The starting design is an 82-residue helical minibinder aimed at an ATPase from Sphingomonas koreensis.

Target: MTPPEHAKFIVERRLPGSPAHAFRFWAEPDLKRIWTGCHADWEELENRFAFSPGAIESVRWRMPDGQEFAVRIHYFEILAAQRIVYAYDMALGGRCISVSLVTVEFVPADGETLMRFTEQAAFLDGSDSAARIAGTHEGFDRLVLLMAEAHNA

Starting binder: MTEDELRALKALAKELSQFSARGGRGPRARELIILALIVMLKMIARRYKREGDEEAYREVKKMLKNLRRNLRRARRRRRRRR

The binder's second helix supplies most of the interface, lying against the target's Asp30, Ile34 and a helical stretch from Asp141 to Glu149. Its first helix reaches the target's loop at Ala40, and its third brings arginines to the target's Glu149 and Ala153. All structures and binding effects described here are computed, not measured.

## Variant 1

Problem: The binder's Ala8 touches the target's Ala40, and its Val39 meets the target's Arg142 and Leu146. What follows from Ala8 to Tyr and Val39 to Gln?

Solution: Predicted affinity falls sharply, and no reliable complex emerges. Tyrosine may crowd the loop, or glutamine may be too polar beside the target's leucine.

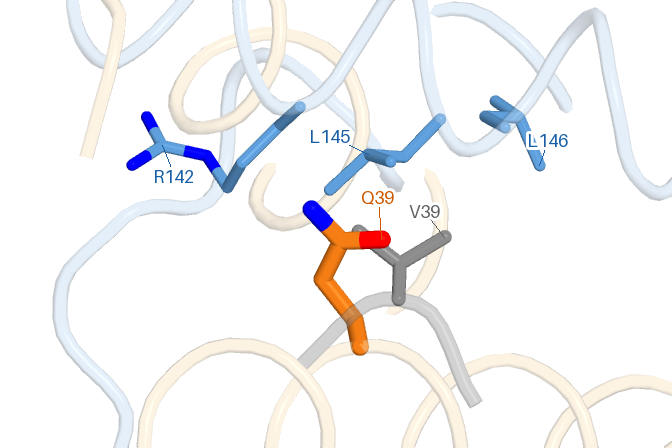
Binder Val39 to Gln, overlaid on the starting pose near the target's Arg142, Leu145 and Leu146, with the old side chain gray, the new orange and target residues blue. Throughout, dashed lines are the polar contacts of just the one model drawn; some don't hold up in repeat predictions, and the text doesn't count them.

## Variant 2

Problem: The binder's Phe19 has no stable target contact, while its Ala36 touches the target's Ile34. How do Phe19 to Ile and Ala36 to Leu fare?

Solution: They score far below the start, with the binder's placement uncertain. Leucine might fit poorly, or losing phenylalanine might unsettle the binder's fold.

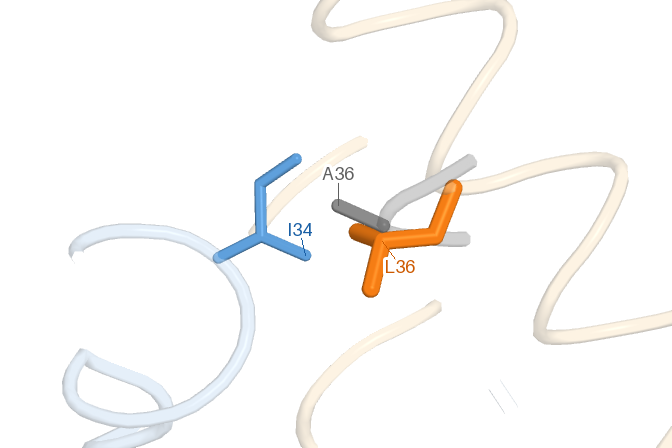
Binder Ala36 to Leu beside the target's Ile34.

## Variant 3

Problem: The binder's Ile38 and Leu71 both rest against the target's Glu149. What do Ile38 to Pro and Leu71 to Lys do?

Solution: The pair is predicted to be severely damaging and yields no dependable pose. Proline lacks the backbone hydrogen a helix needs, so distortion of the main binding helix is plausible.

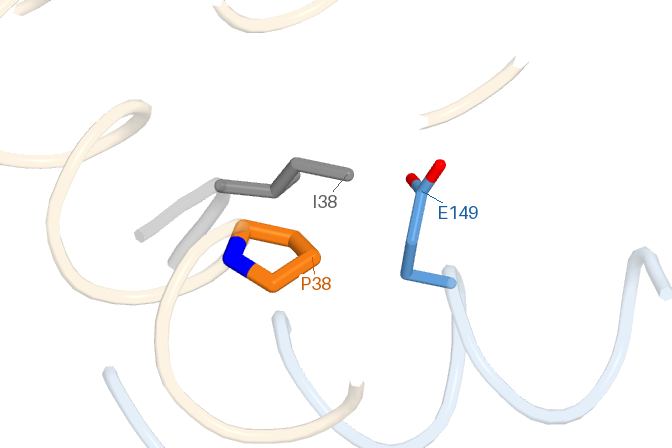
Binder Ile38 to Pro, overlaid on the starting pose near the target's Glu149.

## Variant 4

Problem: The binder's Leu35 lies against the target's Leu146 and Glu149, and its Arg79 grazes the target's Ala153. What about Leu35 to Phe and Arg79 to Phe?

Solution: Predicted affinity falls steeply, leaving the binding geometry unresolved. A rigid ring may not fit the space leucine fills.

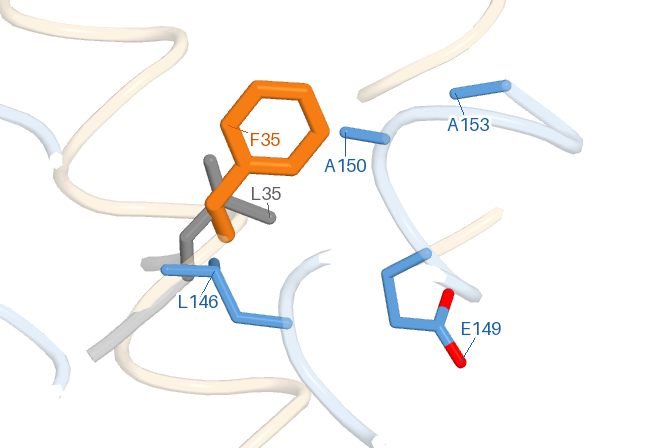
Binder Leu35 to Phe near the target's Leu146, Glu149, Ala150 and Ala153.

## Variant 5

Problem: The binder's Ala36 touches the target's Ile34, while its Arg73 has no lasting target partner. What follows from Ala36 to Lys and Arg73 to Ala?

Solution: This variant scores far above the start and becomes the current lead. Lys36 keeps the same partner, and Ala73 remains off the interface. The binder's Leu12 and Leu35 gain contacts with the target's Ala40 and Ile34, respectively. Lysine's flexible stem may cover the hydrophobic isoleucine while its charge stays in water, but neither edit can be credited alone.

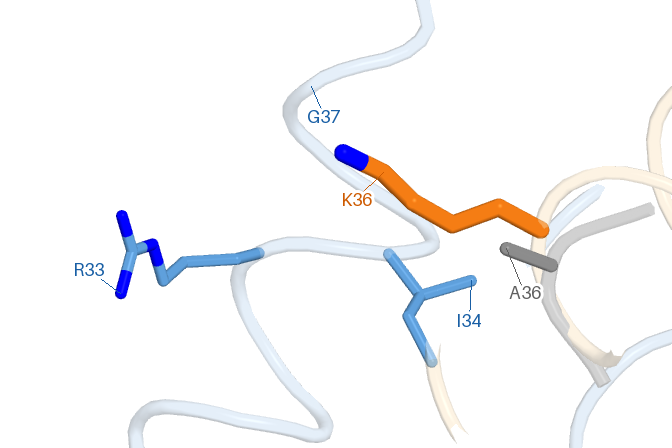
Binder Ala36 to Lys near the target's Arg33, Ile34 and Gly37.

## Variant 6

Problem: The binder's Val39 meets the target's Arg142 and Leu146, and its Met43 spans the target's Asp141, Arg142 and Leu145. How do Val39 to Ile and Met43 to Val fare?

Solution: Predicted affinity falls. Ile39 adds a contact with the target's Leu145, but Val43 only brushes that residue. Valine probably lacks methionine's reach.

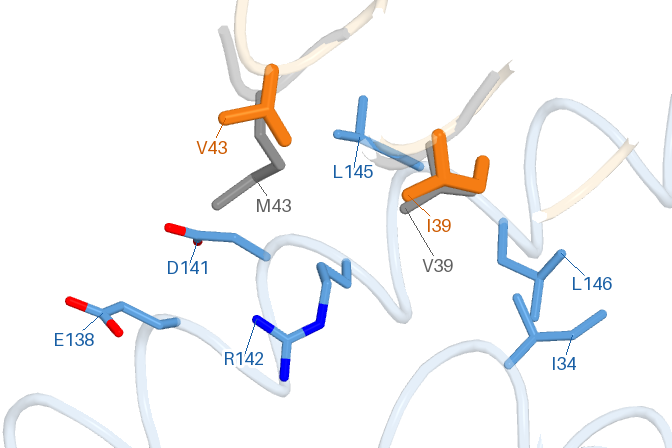
Binder Val39 to Ile and Met43 to Val near the target's Asp141, Arg142, Leu145 and Leu146.

## Variant 7

Problem: The binder's Lys42 touches the target's Leu145 and forms a salt bridge with its Glu149. The binder's Arg75 hydrogen-bonds to that glutamate's backbone and touches the target's Ala153. What do Lys42 to Phe and Arg75 to Phe do?

Solution: They are predicted to be damaging. Phe42 retains only the leucine contact, and Phe75 disengages. Contacts shift elsewhere too, with the binder's Arg7 losing its salt bridge to the target's Asp41. The rings seem not to repay the lost polar interactions.

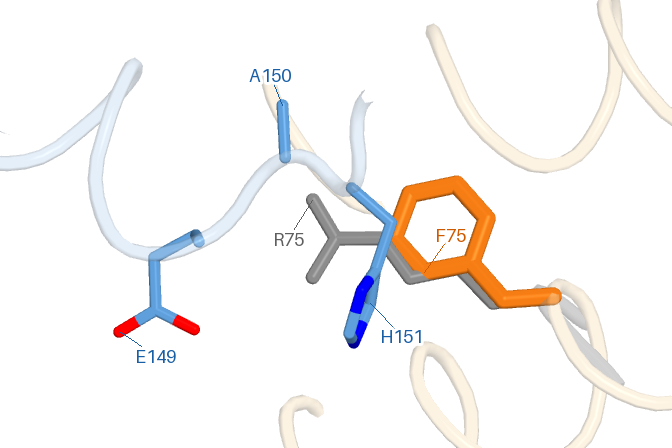
Binder Arg75 to Phe near the target's Glu149, Ala150 and His151, with the earlier binder overlaid on the new pose.

## Variant 8

Problem: The binder's Leu32 touches the target's Asp30 and Ile34, and its Met43 covers the target's Asp141, Arg142 and Leu145. What about Leu32 to Val and Met43 to Ile?

Solution: The variant scores below the current lead. Val32 keeps its partners and adds the target's Arg33, while Ile43 loses the target's Asp141. Despite new contacts elsewhere, these shorter, branched side chains may fit less well.

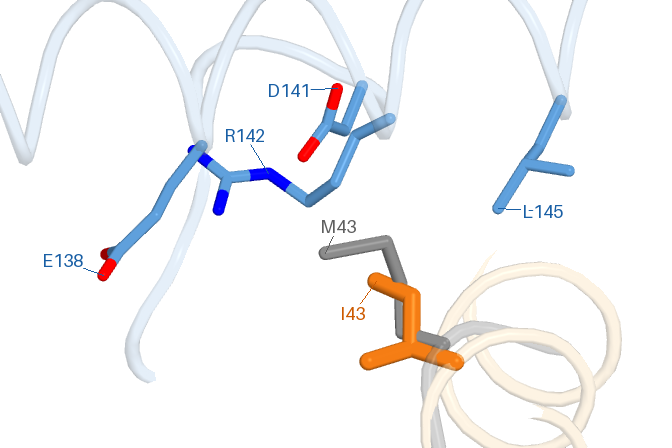
Binder Met43 to Ile near the target's Glu138, Asp141, Arg142 and Leu145.

## Variant 9

Problem: The binder's Lys36 rests on the target's Ile34, and its Val39 on the target's Arg142 and Leu146. What follows from Lys36 to Arg and Val39 to Asn?

Solution: Predicted affinity falls heavily, with no trustworthy pose. As in variant 1, a polar amide at position 39 may be costly to bury, though arginine could contribute.

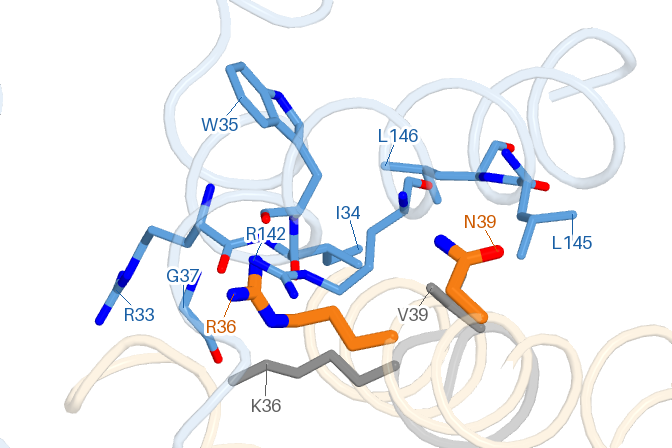
Binder Lys36 to Arg and Val39 to Asn, overlaid on the lead's pose near the target's Ile34, Arg142 and Leu146.

## Variant 10

Problem: The binder's Arg28 sits near a like charge, the target's Arg24, and its Lys42 meets the target's Leu145 and Glu149. How do Arg28 to Phe and Lys42 to Arg fare?

Solution: Together they are predicted to be damaging. Phe28 removes the like-charge pairing but finds no partner, while Arg42 preserves lysine's interactions. These contacts do not explain the decline.

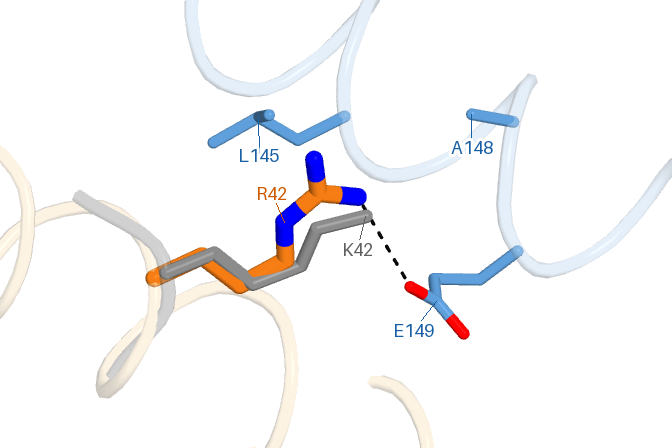
Binder Lys42 to Arg near the target's Leu145, Ala148 and Glu149.

## Variant 11

Problem: The binder's Lys42 touches the target's Leu145 and pairs with its Glu149, while the binder's Lys49 has no regular partner. What do Lys42 to Leu and Lys49 to Arg do?

Solution: They are predicted to be tolerated, scoring about level with the current lead, which stays. Leu42 lies against both target residues, and Arg49 remains unengaged. Nonpolar packing may make up for the lost salt bridge.

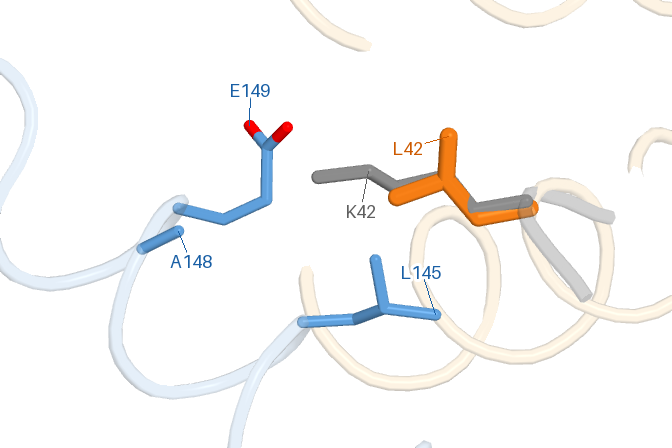
Binder Lys42 to Leu near the target's Leu145, Ala148 and Glu149.

## Variant 12

Problem: The binder's Val39 touches the target's Arg142 and Leu146, next to binder Met43 on the target's Asp141, Arg142 and Leu145. What about Val39 to Ile and Met43 to Phe?

Solution: This variant scores far below the current lead. Phe43 keeps methionine's partners, but Ile39 trades the target's Leu146 for its Cys38 and Leu145. Enlarging both neighbors may push the helix out of its preferred seat.

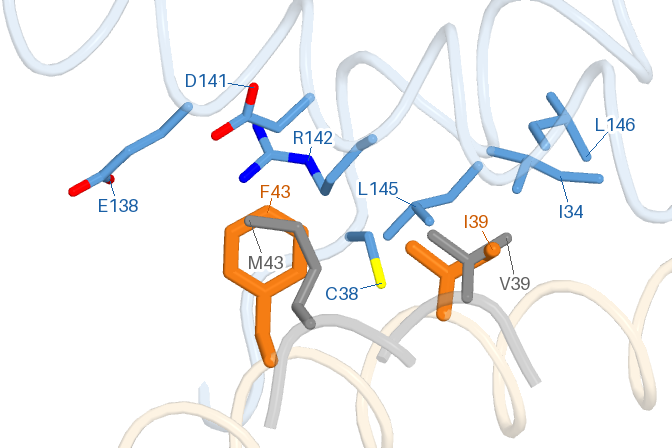
Binder Val39 to Ile and Met43 to Phe near the target's Cys38, Asp141, Arg142, Leu145 and Leu146.

## Variant 13

Problem: The binder's Arg7 forms a salt bridge with the target's Asp41, and its Arg46 skims the target's Asp141 and Leu145. What follows from Arg7 to Lys and Arg46 to Ala?

Solution: Predicted affinity falls. Lys7 only grazes its aspartate, and Ala46 loses touch with the target. Arginine's reach toward these acidic patches may matter.

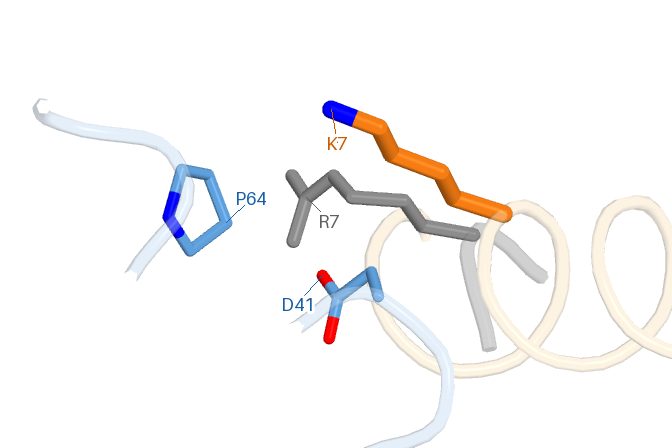
Binder Arg7 to Lys near the target's Asp41 and Pro64.

## Variant 14

Problem: The binder's Glu31 has no persistent target contact, and its Arg68 forms a salt bridge with the target's Glu149. How do Glu31 to Leu and Arg68 to Phe fare?

Solution: The pair is predicted to be highly damaging. Leu31 brushes the target's Ala153, and Phe68 touches the glutamate without balancing its charge, a likely cost. The binder's Leu35 also loses the target's Ile34.

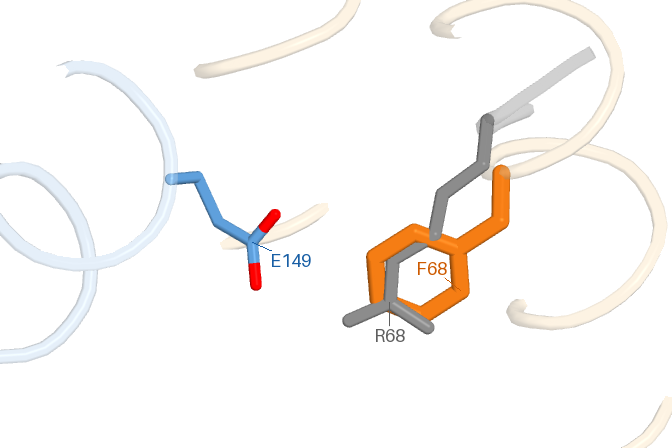
Binder Arg68 to Phe beside the target's Glu149.

## Variant 15

Problem: The binder's Lys42 and Arg68 both form salt bridges with the target's Glu149, and the lysine also touches the target's Leu145. What do Lys42 to Arg and Arg68 to Val do?

Solution: They score below the current lead. Arg42 keeps lysine's contacts, while Val68 makes none that last. The lost bridge is a plausible cause, although Arg42 also accompanied a decline in variant 10.

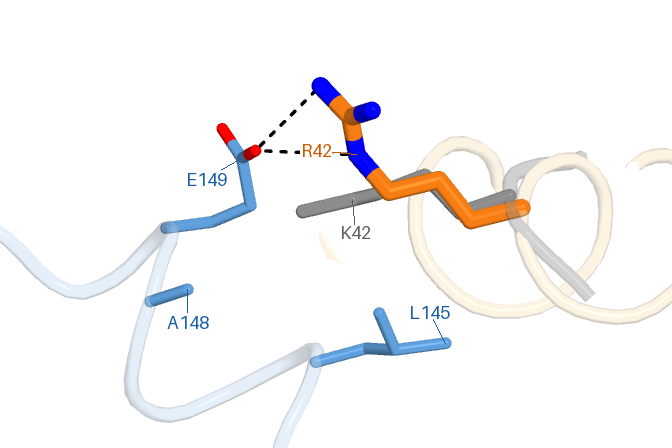
Binder Lys42 to Arg near the target's Leu145, Ala148 and Glu149.

## Variant 16

Problem: The binder's Lys36 touches the target's Ile34, and its Met43 lies across the target's Asp141, Arg142 and Leu145. What about Lys36 to Ile and Met43 to Lys?

Solution: Predicted affinity falls sharply, and the binder cannot be reliably placed. Lys43 would bring positive charge beside the target's arginine and leucine, and branched Ile36 may also fit poorly.

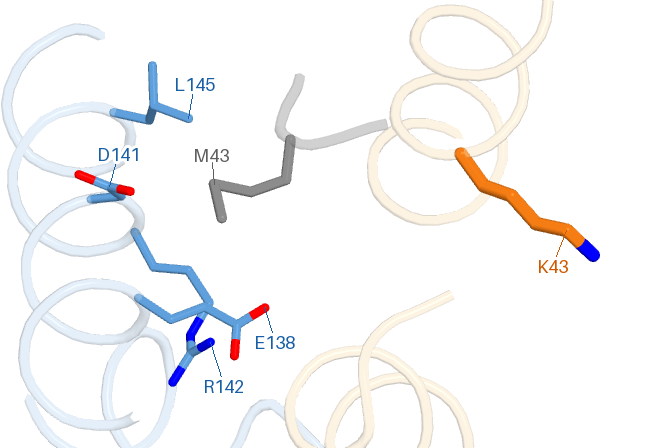
Binder Met43 to Lys, overlaid on the lead's pose near the target's Glu138, Asp141, Arg142 and Leu145.

## Variant 17

Problem: The binder's Arg46 skims the target's Asp141 and Leu145, while its Arg75 meets the target's Glu149 backbone and Ala153. What follows from Arg46 to Met and Arg75 to Ser?

Solution: Predicted affinity holds about steady, and the current lead stays. Met46 settles against the target's Leu145, Ser75 disengages, and the binder's Lys42 adds packing against the target's Glu149. The hydrogen bond from Arg75 seems dispensable, or the new packing offsets its loss.

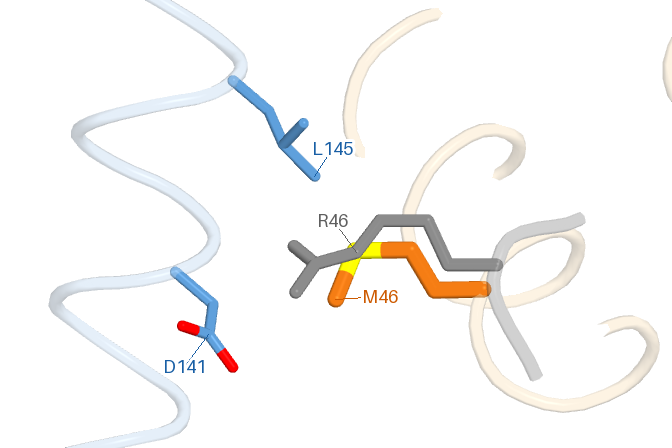
Binder Arg46 to Met near the target's Asp141 and Leu145.

## Variant 18

Problem: The binder's Asp4 grazes the target's Asp41, and its Lys42 meets the target's Leu145 and Glu149. How do Asp4 to Ala and Lys42 to Leu fare?

Solution: The pair is predicted to be advantageous and joins Lys36 and Ala73 in the current lead. Ala4 rests against the target's Asp41, and Leu42 against both of lysine's partners. The binder's Arg7 and Leu12 lose their contacts with the target's loop. Since Leu42 was part of a neutral pair in variant 11, relief of repulsion between the aspartates may explain the gain, though neither edit is tested alone.

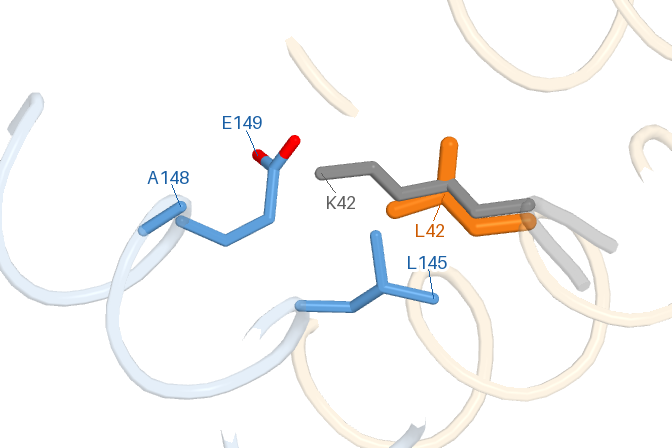
Binder Lys42 to Leu near the target's Leu145, Ala148 and Glu149.

## Variant 19

Problem: The binder's Met43 now touches the target's Glu138, Asp141, Arg142 and Leu145, and its Arg46 forms a salt bridge with that aspartate. What do Met43 to Gln and Arg46 to Lys do?

Solution: Predicted affinity falls. Gln43 retains only the target's Arg142, and Lys46 has no stable partner. Lost nonpolar coverage and the broken bridge probably both contribute.

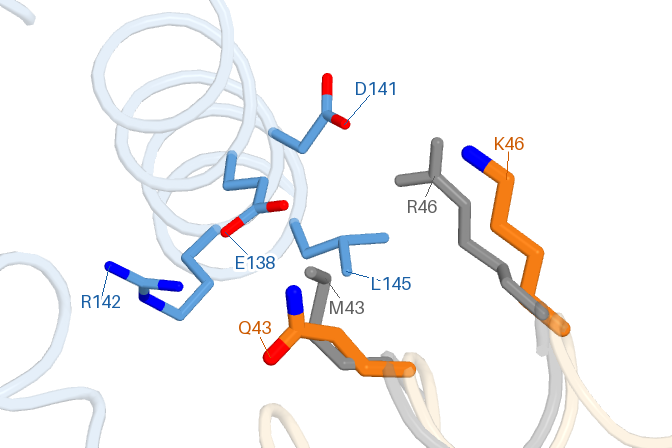
Binder Met43 to Gln and Arg46 to Lys near the target's Glu138, Asp141, Arg142 and Leu145.

## The resulting design

Variant 18 is the best overall, carrying Asp4 to Ala, Ala36 to Lys, Lys42 to Leu and Arg73 to Ala. It scores far above the start, with a confidently predicted interface.

Final binder: MTEAELRALKALAKELSQFSARGGRGPRARELIILKLIVMLLMIARRYKREGDEEAYREVKKMLKNLRRNLRAARRRRRRRR

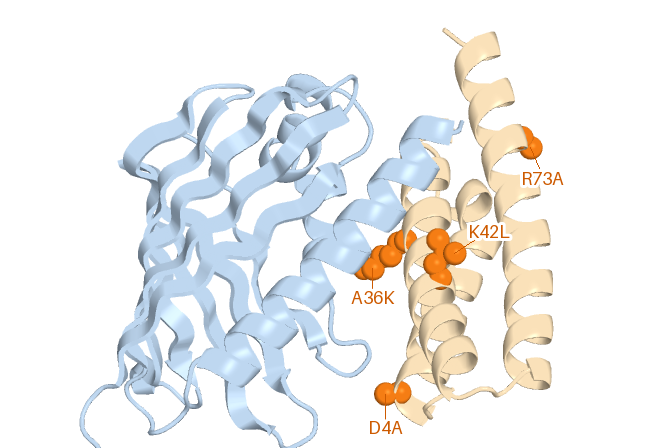
The final complex, with the target pale blue, the binder pale orange and side chains that differ from the start as orange spheres.

## What this target wants

Because the edits come in pairs, preferences at single positions remain inferences. The predictions favor a largely nonpolar face on the binder's second helix, fitted to the target's Ile34, Leu145 and Leu146 and the stems of its Arg142 and Glu149. On the binder, that means Leu35, Ile38, compact Val39, Leu42 and long, flexible Met43, with Lys36 alongside.

Around this face, the predictions favor binder Arg68 paired with the target's Glu149, a long side chain at binder position 46 near the target's Asp141 and Leu145, and small, uncharged residues at binder positions 4 and 8 against the target's loop. The binder's Arg75 appears more negotiable.

The edits to avoid, by these predictions, are proline within the binding helix, polar or charged replacements at binder positions 39 and 43, short branched residues at 43, and aromatic rings in place of the fitted side chains.